# Minibinder variants against a Bacillus YhzD-like protein

Target, the YhzD-like protein from Bacillus: MEDFKFFIRISFYKGGDMMGQYVLTAFHASGETLLNERIEADNEAEAKAAGEALLKEKKLENSTHRLVNEAGKLILFHR

Starting minibinder: SKEAELLAHQNEVDARFDEFVKYKEAGDKKKHAKAKKKLEKAAKKLRKAIKKFPKSSKARQNAEIHLAQVLFVLAND

The two are predicted to dock like this:
């Protein structure tokens, strides 16, 4: 599965900025996952803008959310 | 219930993650290091609790998303 393979690669990855894949998640206060989306972007600034736009579209900008790159760097965080 | 117990571990991981992020962003190296250790311990407990559920469990799948992101961020730290 793509998610399992991606998860295994994350376990061995050292940090760094990379063009590629970013993961945006958002959660209900109960802990339920409301959004779990892959975002492709050329850089962090584009990934951040795309993530913020998607959160606004889904009306989740005030929900708990996180955006991470392929290396595990936290780019967006909201509690 | 077993699901409530799993959720409690998940909530602790999320709370410890919030503390970790707070002190990392503040540049407080001592509290950042302490929060990191507490988060690592909470993540271990959650991982053990997850294994008690079948892979098809929605509660397990949700907890795995919370855990995977925390471990991913910790590996970068």

All structures and binding effects described here are computed predictions, not experimental findings.

## 1. H66Q

Binder H66 lies in helix 3. Its contacts are unknown because the starting design cannot be placed reliably on the target. If we introduce H66Q, should we expect the binder to improve?

No, expect a decline, so the starting design remains the current lead. Glutamine keeps hydrogen-bonding groups but gives up the ring. The mutant's placement is also uncertain, so contacts cannot explain the loss.

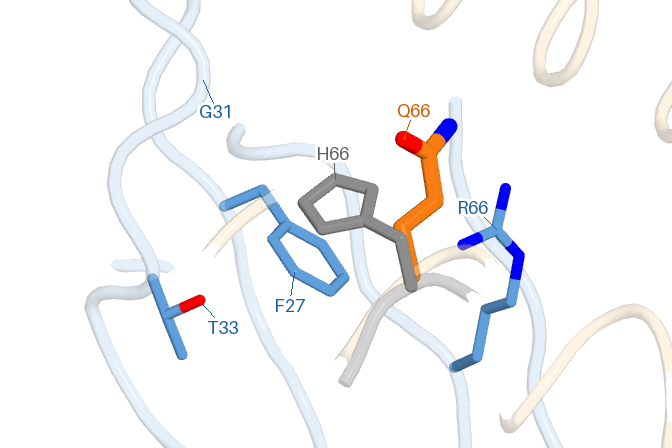
Binder edit H66Q, with the old side chain in gray, the new one in orange, and target F27, G31, T33 and R66 in blue. Each close-up shows one of several predicted models, with close polar atoms joined by dashes; the text follows the consensus of the predictions, so the two can differ.

## 2. I65Y

I65Y replaces a branched aliphatic side chain in binder helix 3, its partners undetermined, with an aromatic one. How should this mutant rank against the current lead?

Below it in predicted binding. No dependable bound arrangement emerges, though tyrosine may simply be a poor match in shape for isoleucine.

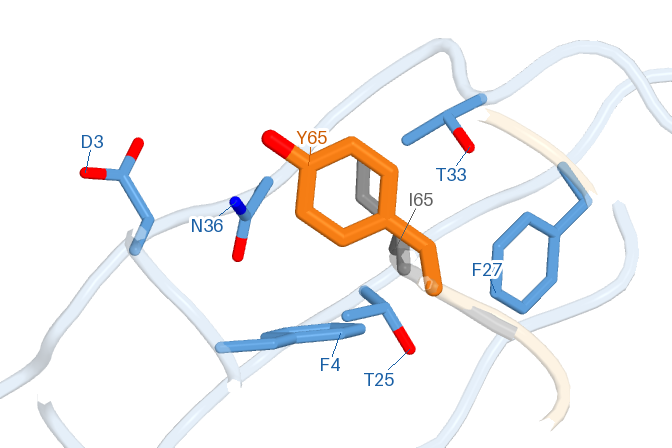
Binder edit I65Y with target D3, F4, T25, F27, T33 and N36.

## 3. V73Q

Binder V73, also in helix 3, has no assignable contacts. Is it true that V73Q would impair recognition of the target?

True, recognition is predicted to suffer. The binding mode stays unresolved, but a longer, polar side chain may sacrifice hydrophobic packing.

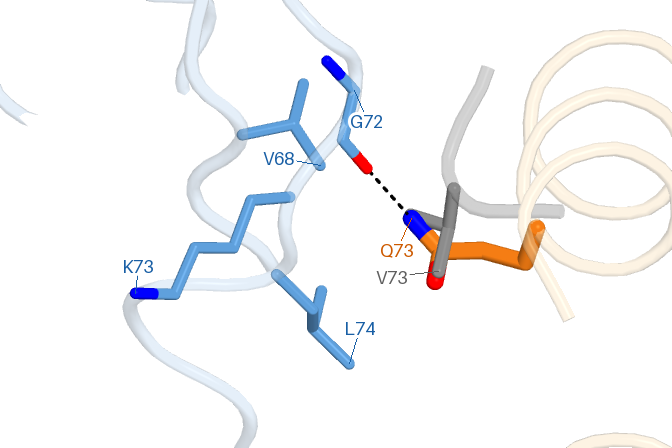
Binder edit V73Q with target V68, G72, K73 and L74.

## 4. N62R

N62R puts a long, positive side chain in place of a short amide in binder helix 3, whose partners are likewise unknown. Does predicted binding go down?

Yes, it drops in the model. With neither complex well defined, size and charge cannot be separated as causes.

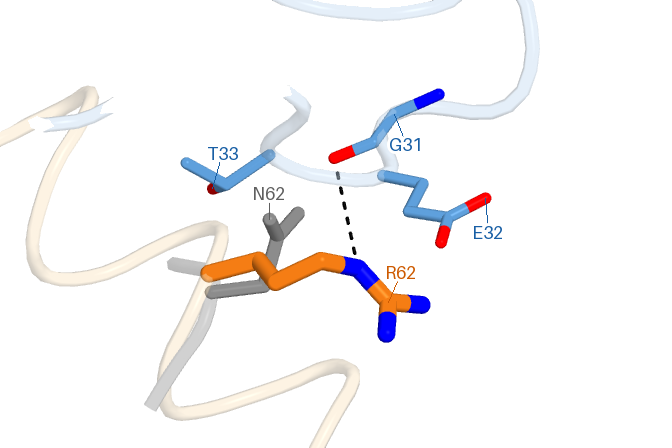
Binder edit N62R with target G31, E32 and T33.

## 5. I65E

I65E brings a negative charge to binder position 65, where isoleucine's contacts remain undefined. Is this mutant expected to bind more tightly than the current lead?

No, predicted binding is weaker. The mutant has no trustworthy placement, but losing hydrophobic character is a plausible cost.

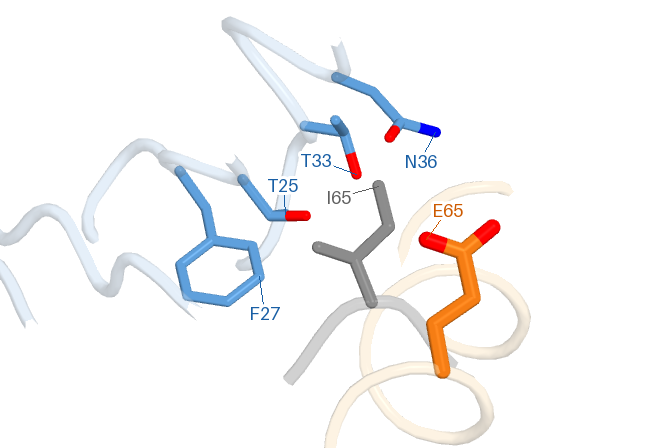
Binder edit I65E with target T25, F27, T33 and N36.

## 6. I65M

I65M swaps the same binder isoleucine for a flexible, unbranched hydrophobic residue. Is the edit positive, negative or null for predicted affinity?

Negative, most likely, and the complex is again unresolved. Since tyrosine, glutamate and methionine all fall short, isoleucine's compact, branched shape may matter beyond its hydrophobicity.

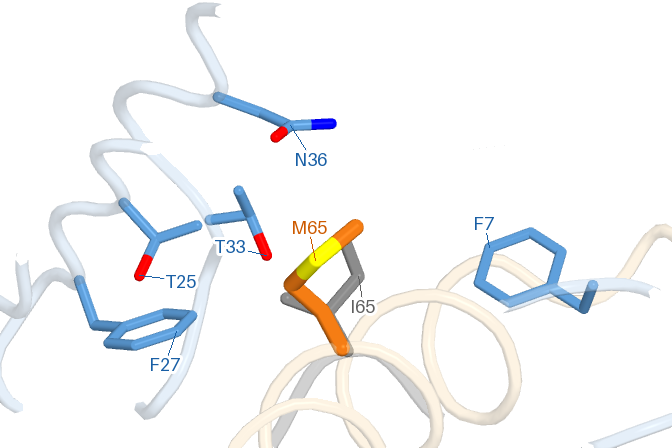
Binder edit I65M with target F7, T25, F27, T33 and N36.

## 7. Q69S

Q69S shortens a polar side chain in binder helix 3 that has no established partners. Should we expect an improvement?

Yes, improvement is expected, and Q69S is carried forward in the current lead. The binder now takes a defined position, with S69 resting against target T25 and hydrogen bonding to target R66, both strand residues. The smaller serine probably lets the helix settle against these strands.

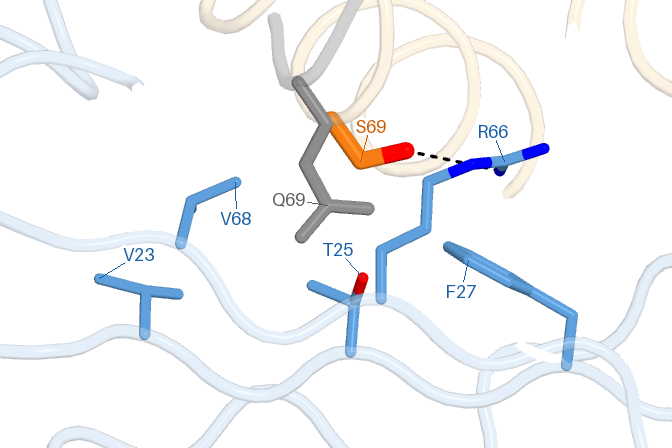
Binder edit Q69S with target V23, T25, F27, R66 and V68.

## 8. D14T

D14, in binder helix 1, forms a salt bridge with target R66. Where should the D14T mutant rank relative to the current lead?

It is predicted to rank lower, and it can no longer be placed with confidence. Neutral threonine cannot pair with arginine's charge, which suggests that the salt bridge helps anchor the binder.

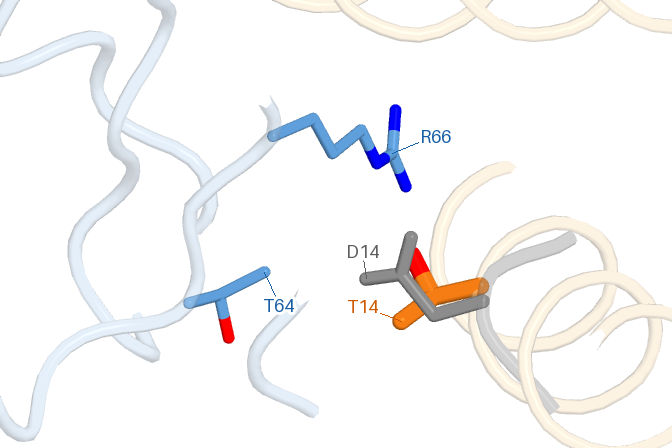
Binder edit D14T with target T64 and R66.

## 9. F72K

F72, in binder helix 3, lies against target F4, I8, V68, E70, A71 and G72. Someone claims that F72K would impair recognition. Is that true?

Not true: predicted recognition improves greatly, and F72K joins Q69S in the current lead. K72 touches only target V68, while binder I65 gains contact with target N36. Binder E25 loses its salt bridge to target R79, and binder E64 and A68 leave target D3.

Lysine may suit the edge of the loop bearing target E70 better than phenylalanine does. Separating the like charges of binder E64 and target D3 may also help.

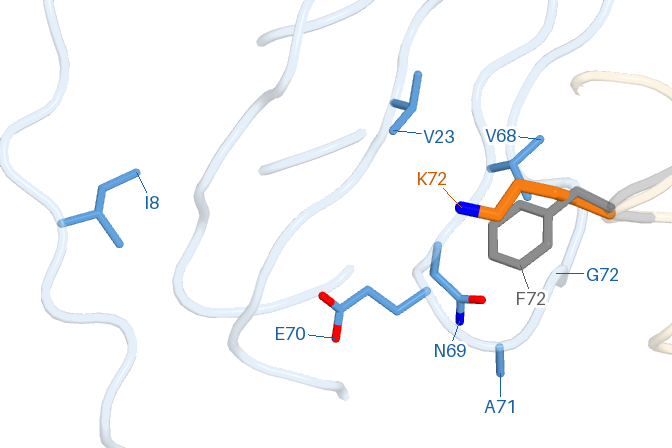
Binder edit F72K with target I8, V23, V68, N69, E70, A71 and G72.

## 10. Q10H

Q10, in binder helix 1, only grazes target loop residue G31. If we introduce Q10H, does predicted binding go down?

Yes, it is predicted to drop sharply. H10 sits more fully against target G31, which does not itself explain the loss. A rigid ring may be harder to accommodate beside this loop than a flexible amide.

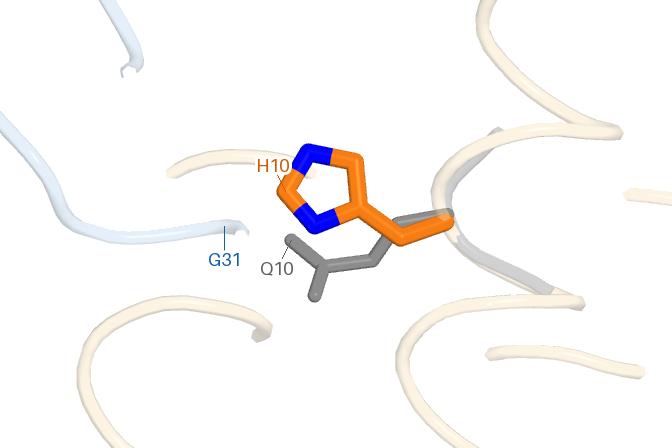
Binder edit Q10H with target G31.

## 11. F17Y

F17, in binder helix 1, nestles among target R66, L74 and F77. F17Y adds a hydroxyl to its ring. Should this mutant bind more tightly than the current lead?

No, computed binding is far weaker, and the binder loses its defined placement. The site probably lacks either room or a hydrogen-bonding partner for the hydroxyl.

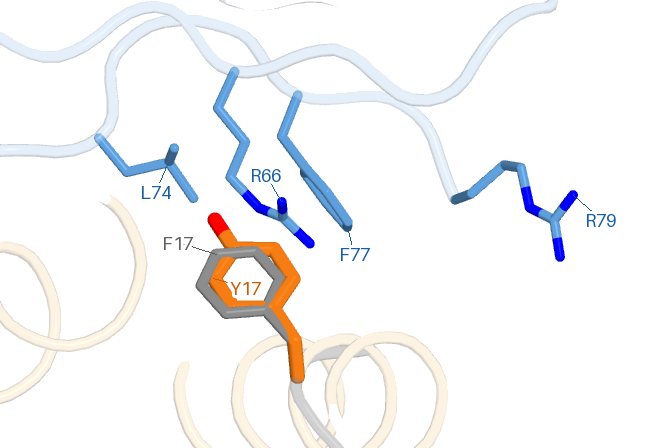
Binder edit F17Y, with the mutant laid onto the earlier design's pose, beside target R66, L74, F77 and R79.

## 12. D18G

D18, in binder helix 1, contacts target R79, and D18G removes its side chain. Would you rate the edit positive, negative or null for predicted affinity?

Most likely positive, so the current lead now carries D18G, Q69S and F72K. G18 merely brushes target F77, and the gains appear in helix 3. Binder H66 now hydrogen bonds to target R66 through both its backbone and its side chain, and binder K72 hydrogen bonds to the backbone of target E70.

Glycine usually destabilizes a helix, but here the freed space may let the whole binder seat better.

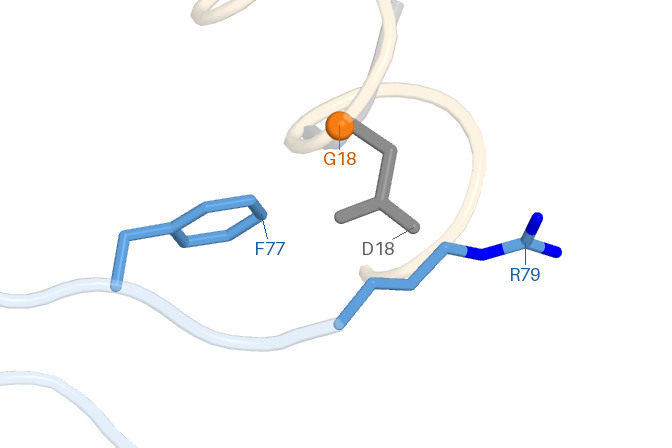
Binder edit D18G with target F77 and R79.

## 13. G18V

G18V places a branched hydrophobic side chain where binder G18 lightly touches target F77. Should we expect the binder to improve?

No, expect a large decline. The binder shifts, and V18 finds no lasting target contact. Binder V21 parts from target L74, and the backbone of binder H66 loses its hydrogen bond to target R66. Since glycine outranks both aspartate and valine, this position seems to favor minimal bulk.

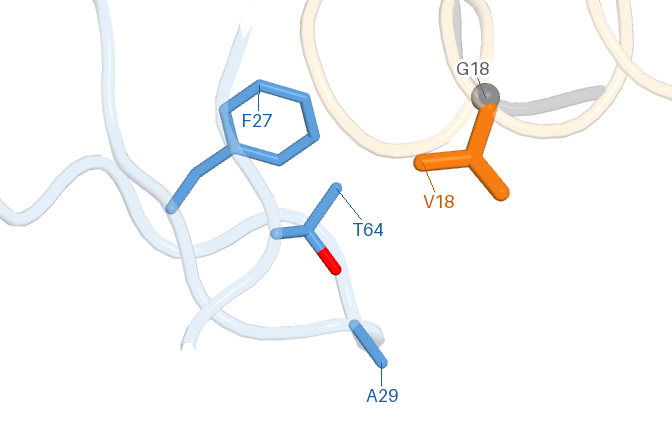
Binder edit G18V, with the old binder laid onto the new pose, beside target F27, A29 and T64.

## 14. E64I

E64, in binder helix 3, makes no persistent contact with the target. How should the E64I mutant rank against the current lead?

Lower, the prediction says. I64 does not engage the target either. Binder S69 and K72 gain packing against target T25 and V68, respectively, but the hydrogen bonds from binder H66 to target R66 and from binder K72 to target E70 disappear. The effect looks indirect, perhaps a change in how helix 3 sits.

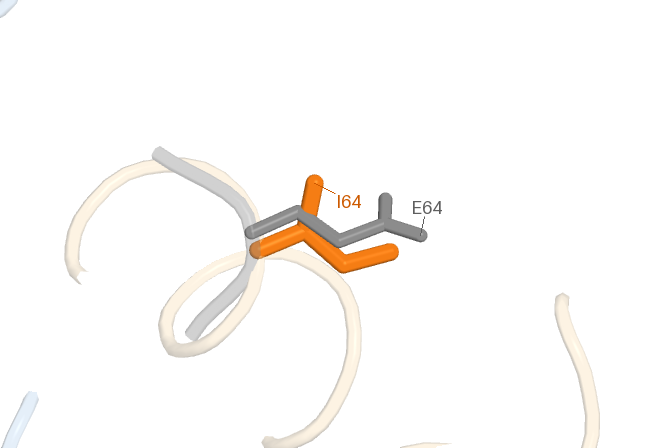
Binder edit E64I, with no target residue close enough to be drawn.

## 15. H66D

In the current lead, binder H66 leans on target F27 and hydrogen bonds to target R66. Is it true that H66D would impair recognition?

True, and the predicted damage is severe, leaving no reliable bound arrangement. Aspartate could in principle pair with arginine, but like glutamine earlier, it lacks a ring. Histidine's combination of flat packing surface and hydrogen bonding is probably what suits this site.

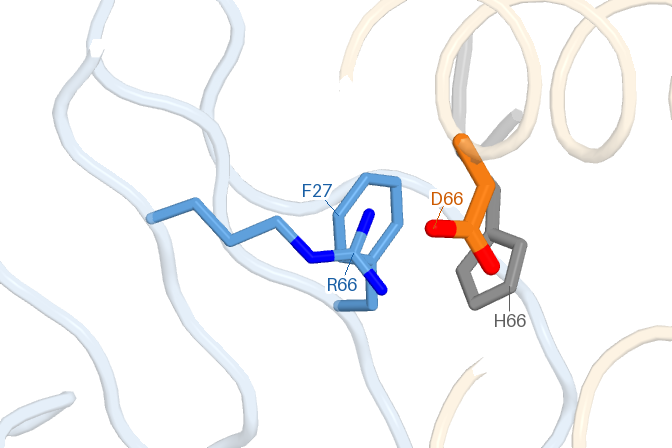
Binder edit H66D, with the mutant laid onto the earlier design's pose, beside target F27 and R66.

## 16. K72R

Binder K72 lies along target E70 and G72 and hydrogen bonds to the E70 backbone. K72R keeps the positive charge. Does predicted binding go down?

Yes, it falls steeply in the model. R72 contacts target V23 instead, binder S69 gains contact with target T25, and binder H66 loses its hydrogen bonds to target R66. Charge alone seems insufficient: lysine's slender chain may fit this loop better than the broad, flat groups of arginine or phenylalanine.

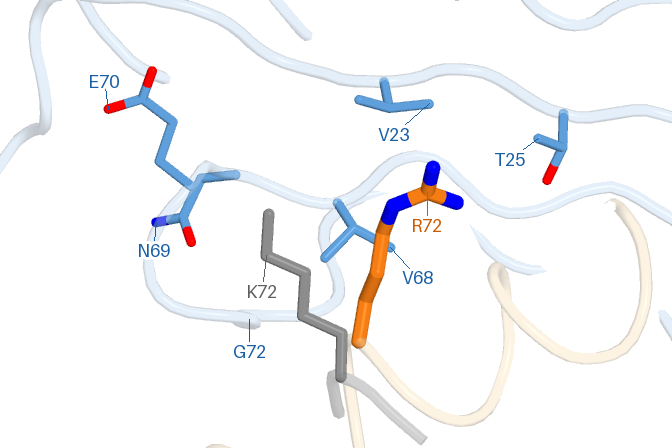
Binder edit K72R with target V23, T25, V68, N69, E70 and G72.

## The best design and what the target favors

The best design overall is mutant 12, which combines D18G, Q69S and F72K and is predicted to bind far better than the start, with a confidently modelled interface.

Its sequence: SKEAELLAHQNEVDARFGEFVKYKEAGDKKKHAKAKKKLEKAAKKLRKAIKKFPKSSKARQNAEIHLASVLKVLAND

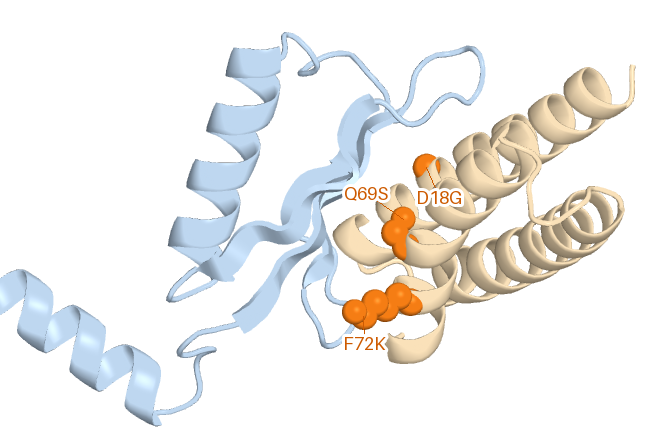
The whole final complex, with the target in pale blue, the binder in pale orange and the side chains that differ from the start as orange spheres.

The predictions favor a binder that surrounds target R66 using helices 1 and 3. On helix 1, they favor an acidic D14 for the salt bridge, an unsubstituted F17 ring against target R66, L74 and F77, and glycine at position 18.

On helix 3, they favor a short amide, N62, hydrogen bonding to target T33, and a branched hydrophobic I65 against target F27, T33 and N36. The ring of binder H66 meets target F27, and both H66 and the small S69 hydrogen bond to target R66. Lysine at 72 reaches the backbone of target E70, while nonpolar V73 covers target V68 and L74. Binder L7, V21 and N76 add packing, though no mutant tests them.

The predictions argue against added bulk at binder positions 18, 62 and 69, and against polar groups at 17, 65 and 73. Even the modest edits Q10H, F17Y and K72R carry large predicted costs, and E64I suggests that a position without steady target contact is not necessarily free to change.